# A nanobody against an Aha1-like domain

Our target is the Activator of Hsp90 ATPase homologue 1/2-like C-terminal domain-containing protein: MKGVRMASGKDLQVSTFGYISRCPVQVYEAIADPRQLERYFATGGVSGRLETGSTVYWDFVDFPGAFPVQVVSATQAEHIELRWGQANELRSVNFEFEPFRNFTRTKLTITEGSWPLTPAGAQEALGSQMGWTGMLSALKAWLEYGVNLRDGFYKQ

Our starting binder is this nanobody: QVQLQESGGGLVQAGGSLRLTCALSERLDGGVFAGWFRQPPGKEREFVASLYDEDDYIHYTDSVKGRFTISRDNAENTLYLQMNSLKTEDTAVYYCAAIDLDEQIDLDDDFYWGQGTQVTVSS

In silico complex, binder last:
Amino acid sequence: MKGVRMASGKDLQVSTFGYISRCPVQVYEAIADPRQLERYFATGGVSGRLETGSTVYWDFVDFPGAFPVQVVSATQAEHIELRWGQANELRSVNFEFEPFRNFTRTKLTITEGSWPLTPAGAQEALGSQMGWTGMLSALKAWLEYGVNLRDGFYKQ
Amino acid sequence: QVQLQESGGGLVQAGGSLRLTCALSERLDGGVFAGWFRQPPGKEREFVASLYDEDDYIHYTDSVKGRFTISRDNAENTLYLQMNSLKTEDTAVYYCAAIDLDEQIDLDDDFYWGQGTQVTVSS
Repeated sequence: MKGVRMASGKDLQVSTFGYISRCPVQVYEAIADPRQLERYFATGGVSGRLETGSTVYWDFVDFPGAFPVQVVSATQAEHIELRWGQANELRSVNFEFEPFRNFTRTKLTITEGSWPLTPAGAQEALGSQMGWTGMLSALKAWLEYGVNLRDGFYKQ
Repeated sequence: QVQLQESGGGLVQAGGSLRLTCALSERLDGGVFAGWFRQPPGKEREFVASLYDEDDYIHYTDSVKGRFTISRDNAENTLYLQMNSLKTEDTAVYYCAAIDLDEQIDLDDDFYWGQGTQVTVSS
């Protein structure tokens, strides 16, 4: 089942989705193009385009420190698979793009996993769920309204 | 700005073939995503096929898979739609459409549309 991983045990996986009034190519480009991604999400800078087999760095003004992101696969308008996290426990992140309304709308599903089914693992998974839902919301705001929704979002 | 002009429409019997041509003012290998849409009589415009400037990114709506082929000629800056095994349900005005993805950074990402070409499939 693509986009949602059926649990094979007690590992935690998070998933979030939203609909964006743009075609899958437009939504994909807003994530893969560093010039766009740094406008609404990785606002501290993005080192390069998401290309299969590359490593890029995401930096966030609200959470300083560049994060290495491994691009396992990047298939235009269809899916992106990334790996990132702690050096000893990288996690997979999957972006799935589905066309709707005669290629004028996209359902974007973002999943990440896995964490151990423990209090610490659950806390990390909940943080990841919050973070990807925020990214999805900021992406929608960027493409549909031309705004950086993330600006100030995490500042008191 | 991308300017688009369709040609090749006409009247054809069911089971027949037509080849639509779309001339674009922008190079297809310069970050242009291009495709074909159609508007059947009394219906909304619907997606038919699309091509991104890498050959791996071709999509078709289910009703045309196996019958229609989208292709390009970068030297002529031209997009094609080869329509085989035509059905009366394929009767529509066919539109070429494009997005210059290099313009998306400035949020100038609306589709550019041609004026359309009529395809009529008779039973």

Numbering is sequential along each chain. The site includes the target's helical residues Val25, Gln26, Glu29, Gln36, Trp142 and Leu143, with loops supplying Arg22, Gln76 and Phe103. The nanobody brings CDR2 against Gln76 and CDR3 against the helices.

Everything I say about binding, structures and outcomes alike, is computed rather than measured. We compare each mutant with the parent, the best design so far.

## CDR2 and the target's Gln76

We begin with Y52I, Y57A, D109S and F111W, a mutant that ranks lower. In CDR2, Ile52 reaches the target's Val25, but Ala57 loses the target's Thr75. In CDR3, Ser109 hydrogen-bonds to the target's Gln26 but forfeits a salt bridge to its Arg22. These losses may outweigh the gain.

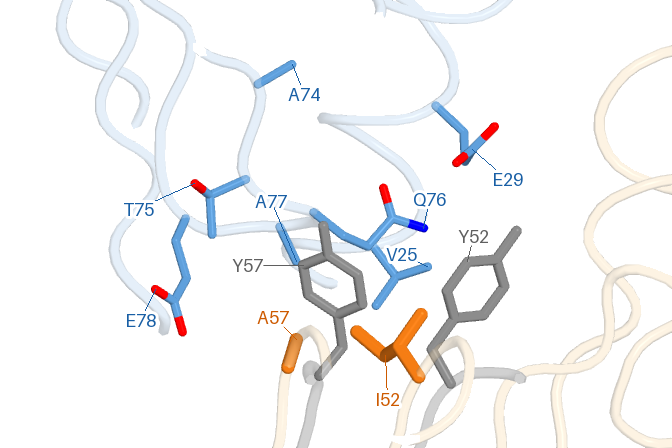
Y57A and Y52I near the target's Val25, Thr75 and Gln76, with old side chains gray, new ones orange and target residues blue. Here and below, any dashes link polar atoms that lie close in one sampled model; some don't hold up in repeat predictions, and the text doesn't count them.

Next, G31P, Y52F, I99L and L101V are strongly disfavored by the calculation. No reliable binding pose emerges. The last three alter side chains that lay against the target's Gln76, Gln26, Val25 and Glu29, so we cannot single out a cause.

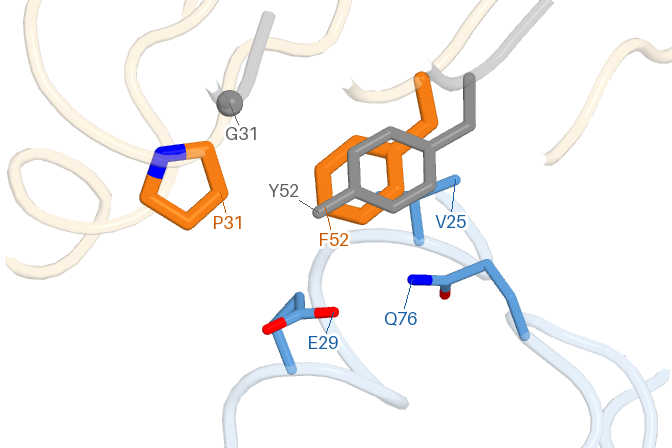
Y52F and G31P, with the target's Val25, Glu29 and Gln76.

What about Y52F alone? It is expected to hurt, and the pose is again uncertain. Only a hydroxyl is removed, so that group seems to matter, although the parent's simple packing against the target's Gln76 doesn't explain why.

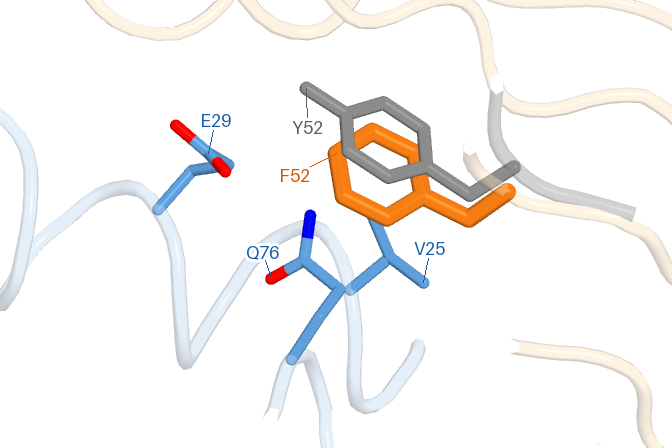
Y52F laid onto the parent's pose, near the target's Val25, Glu29 and Gln76.

## CDR3 along the helices

E54R, D102Y and D106G together rank higher, giving us a new parent with a shifted pose. In CDR3, Asp102 only grazed the target; Tyr102 rests on the target's Asp33 and Gln36 and hydrogen-bonds to Asp33. Gly106, replacing an aspartate with no stable contact, forms a backbone-to-backbone hydrogen bond with the target's Leu143. Both are plausible gains, while CDR2's Arg54 meets the target's Arg49 despite their like charges.

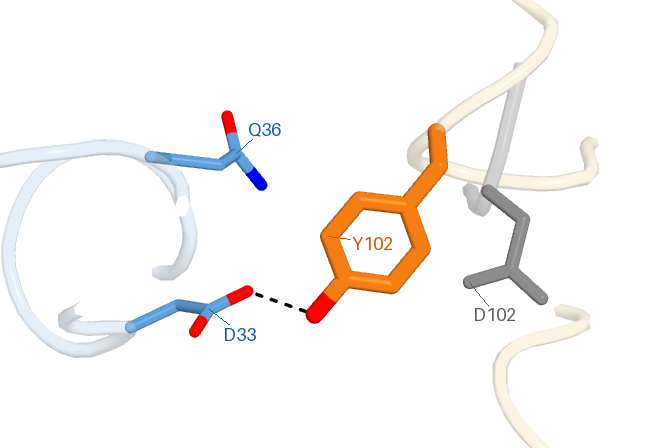
D102Y by the target's Asp33 and Gln36, with the old binder laid onto the new pose.

The mutant carrying I99N, L107R and D110Y is inferior by the score. Polar Asn99 mostly loses the packing that isoleucine made on the target's Gln26. Tyr110 gains contact with the target's Arg22, and Arg107 keeps a backbone hydrogen bond to it, though the added positive charge may be unwelcome there.

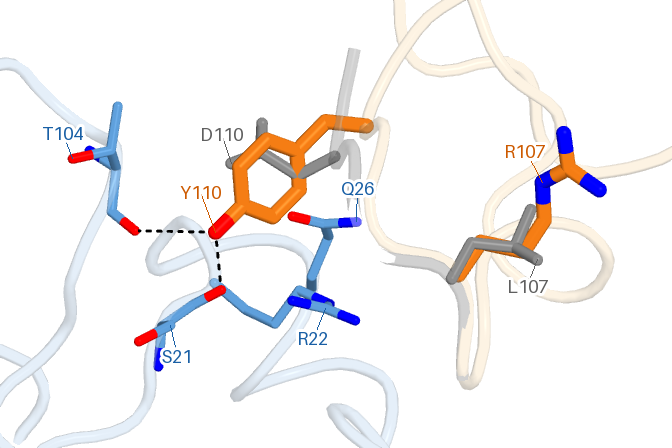
D110Y and L107R near the target's Arg22 and Gln26.

With Y57S, G106L and D110E, the design ranks far lower and has no dependable pose. Serine removes a ring that covered the target's Val25, Gln76, Ala77 and Phe103. Leucine adds bulk where the binder's backbone meets the target's Leu143. Either could be costly.

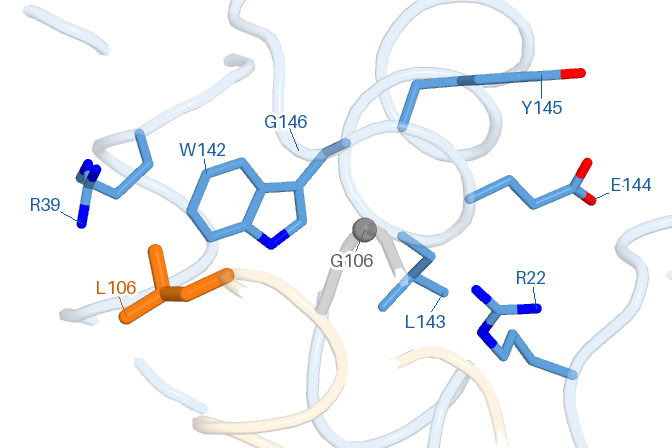
G106L laid onto the parent's pose, near the target's Arg22, Leu143 and Tyr145.

Y102F, I105E and F111L are expected to hurt badly. The pose is unresolved, but consider what we remove. Phe102 lacks the hydroxyl suited to bonding with the target's Asp33, and Glu105 puts charge where isoleucine nestled against the target's Gln36, Trp142 and Leu143.

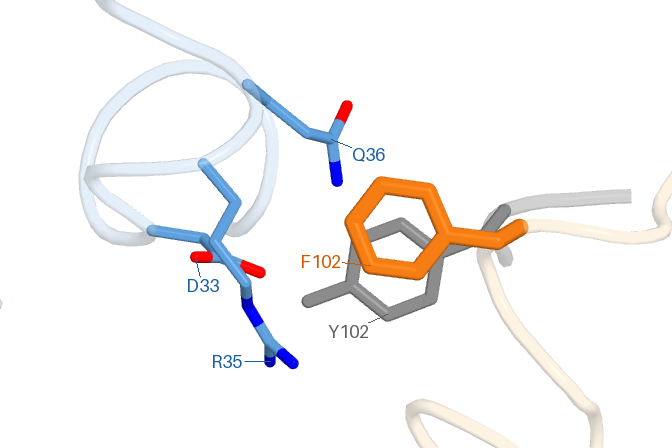
Y102F beside the target's Asp33, Arg35 and Gln36.

## CDR2 and CDR3, from the target's Arg49 to its Leu143

Now take D55N, Y57R, I99T and D110Y, which the calculation heavily disfavors. It finds no convincing placement. Asn55 lacks the charge that paired with the target's Arg49, and Arg57 replaces a well-packed ring with a flexible cation. Both are possible causes.

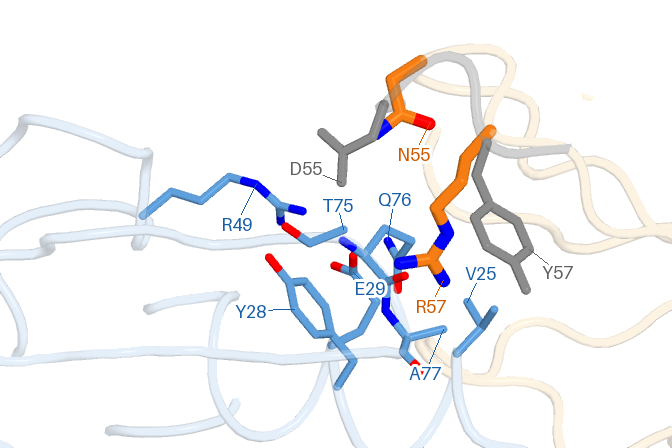
Y57R and D55N laid onto the parent's pose, near the target's Val25, Arg49 and Gln76.

The single mutation I105Y ranks much lower. The pose becomes uncertain, and here we know which position is responsible. I infer that the patch formed by the target's Gln36, Trp142 and Leu143 suits isoleucine's compact, branched shape better than a long ring with a polar tip.

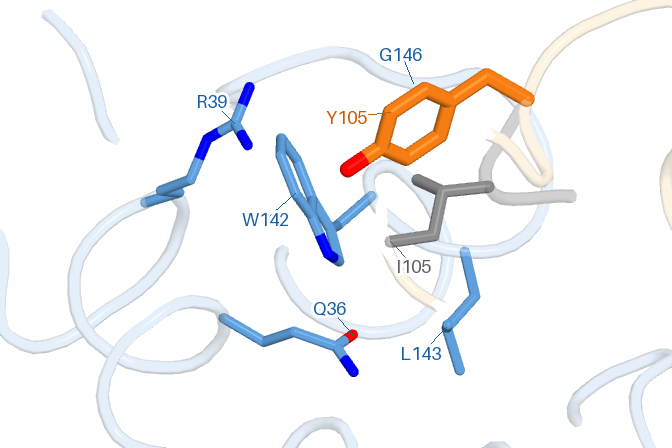
I105Y against the target's Gln36, Trp142 and Leu143.

R54P, D55G and I105V are far inferior by the score, with no settled pose. Valine is one carbon shorter and may underfill that patch. But the other mutations could reshape CDR2, and they remove its salt bridge to the target's Arg49, so valine's share is unknown.

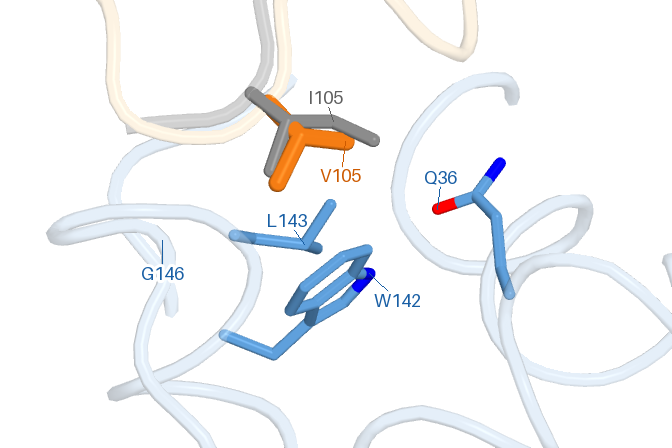
I105V beside the target's Gln36, Trp142 and Leu143.

For Y57W, Y102T, I105V and L107I, we get a much lower rank. No trustworthy pose remains. Tryptophan enlarges the ring near the target's Gln76, threonine probably cannot reach its Asp33, and position 105 is shortened again.

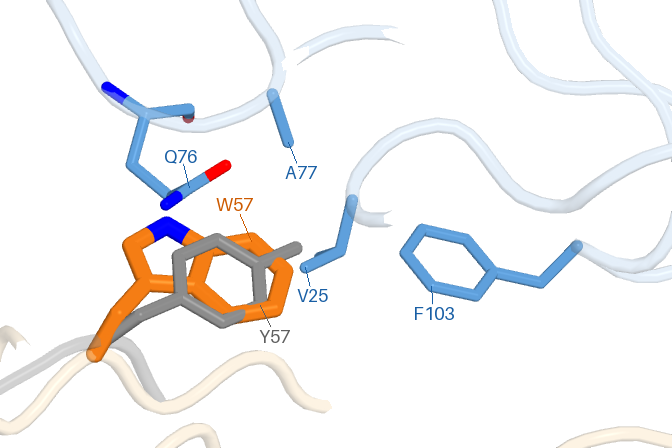
Y57W among the target's Val25, Gln76, Ala77 and Phe103.

## CDR3 at the helix end

By itself, G106Y is strongly disfavored. The prediction cannot place the binder reliably. Glycine has no side chain and adopts backbone angles other residues resist, and either property may enable its hydrogen bond to the target's Leu143.

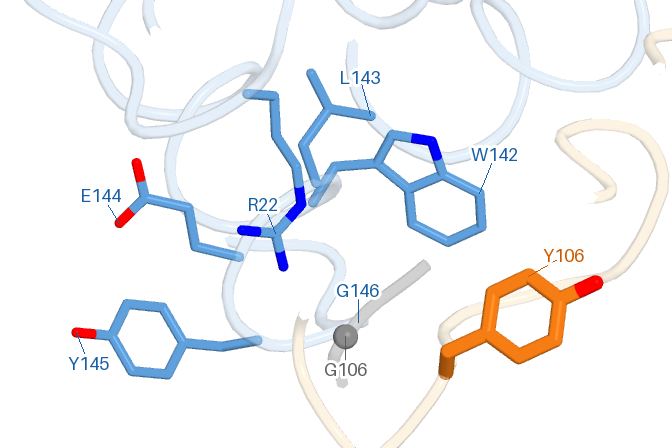
G106Y laid onto the parent's pose, near the target's Arg22, Leu143 and Tyr145.

Combining R54P, L101V, Y102D and G106V is expected to hurt severely. Again the pose is undefined. Valine at 106 fits our argument about glycine, but Asp102 also replaces a hydrogen-bonding ring with a negative charge near the target's acidic Asp33.

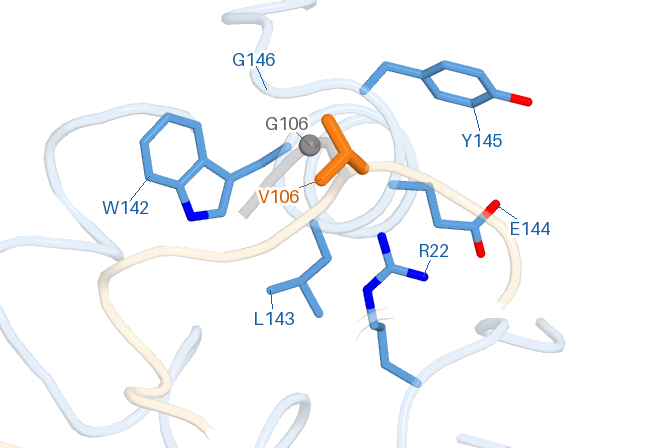
G106V laid onto the parent's pose, near the target's Arg22, Leu143 and Tyr145.

One position along, L107P is favored by the calculation and becomes the parent. Leucine made a backbone hydrogen bond to the target's Arg22; proline instead sits against its Tyr145. Proline pairs well with aromatic rings and may steady the loop. Elsewhere, the binder's Tyr52 and Thr61 gain hydrogen bonds to the target's Glu29 and Asn102, respectively, while the binder's Asp55 loses its salt bridge.

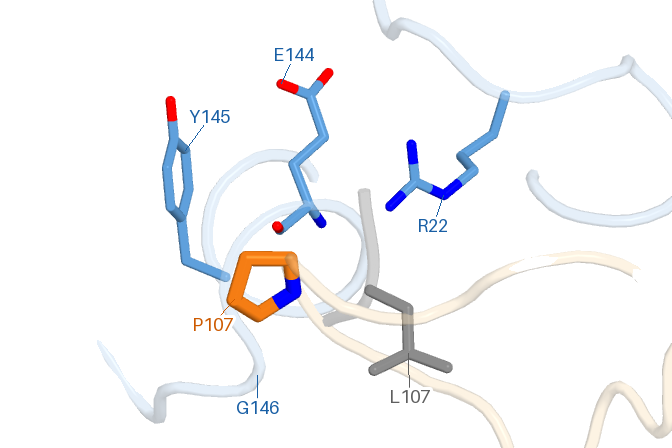
L107P beside the target's Arg22 and Tyr145.

## Around the target's Val25 and Gln26

F33L, Y57V, L101I and Q104S are superior by the score, and we carry them forward. Ser104 hydrogen-bonds to the target's Gln26, where the parent's glutamine had no lasting contact, and the binder's Tyr102 gains a hydrogen bond to the target's Arg39. Meanwhile, Leu33 in CDR1, Val57 and Ile101 all lose packing on the target's Val25. The polar gains may compensate, though no mutation is tested separately.

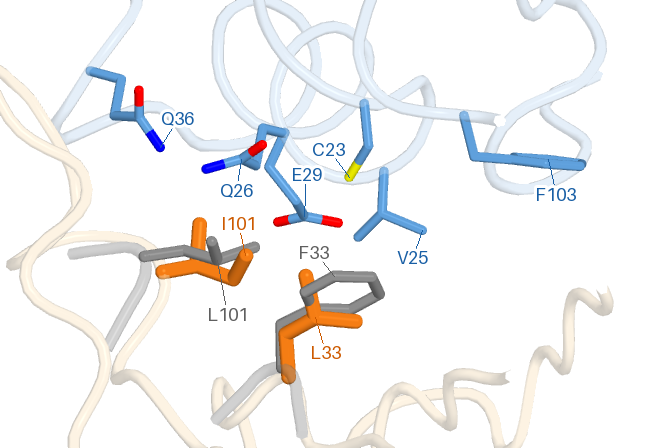
L101I and F33L near the target's Cys23, Val25, Gln26 and Glu29.

Adding A34L, I99L and D109G is expected to help, so this mutant becomes the parent. Leu99 restores packing on the target's Gln26, which isoleucine had lost. Gly109 gives up the salt bridge to the target's Arg22, which is apparently dispensable here. Leu34, like the alanine before it, makes no sustained contact.

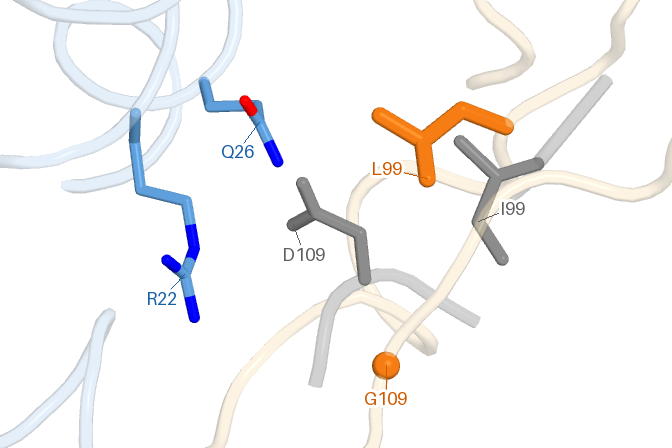
I99L and D109G near the target's Arg22 and Gln26.

L33M, S50M and I105K rank far lower. Both methionines add packing: Met33 on the target's Cys23, and Met50 on its Val25 and Phe103. Lys105, however, retains only the target's Trp142, losing Gln36 and Leu143. A charged chain on this largely nonpolar patch is my suspect, though the methionines could contribute.

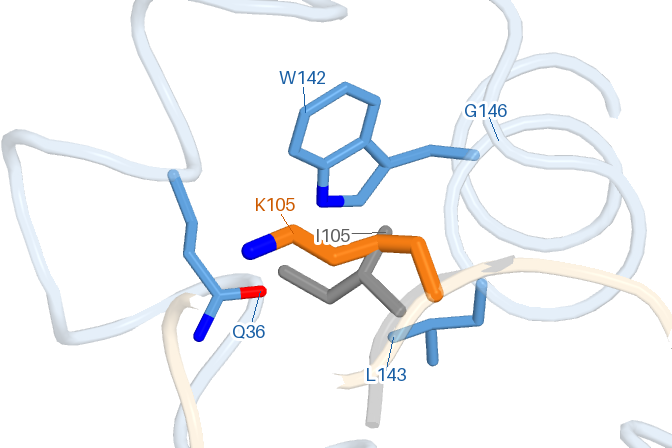
I105K beside the target's Gln36, Trp142 and Leu143.

## What this target wants

The best design is the mutant that added A34L, I99L and D109G. It ranks far above the start, with a confidently predicted interface: QVQLQESGGGLVQAGGSLRLTCALSERLDGGVLLGWFRQPPGKEREFVASLYDRDDVIHYTDSVKGRFTISRDNAENTLYLQMNSLKTEDTAVYYCAALDIYESIGPDGDFYWGQGTQVTVSS

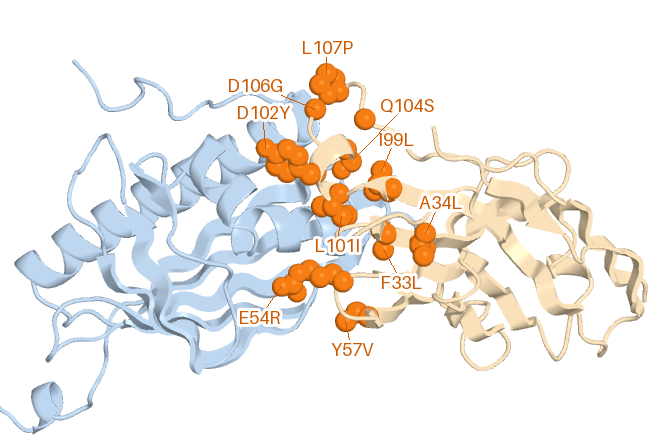
The final complex, with the target pale blue, the binder pale orange and side chains that differ from the start as orange spheres.

In CDR3, the predictions favor isoleucine at 105 against the target's Gln36, Trp142 and Leu143, glycine at 106 for the backbone bond to Leu143, and proline at 107 against the target's Tyr145. Single mutations support all three. With evidence only from combinations, they favor aliphatic side chains at 99 and 101 and serine at 104 around the target's Gln26, plus tyrosine at 102, which ends up hydrogen-bonded to the target's Arg39.

In CDR2, they favor tyrosine at 52, whose hydroxyl can serve the target's Glu29, with Asp55 and Val57 against the target's Gln76. The nanobody's framework completes the modelled interface, with Phe47 and Thr61 on the target's Asn102–Phe103 loop.

The predictions argue against removing the hydroxyl at 52, adding bulk at 106, or replacing isoleucine at 105, where every larger, smaller or charged substitute appeared in a much lower-ranked mutant.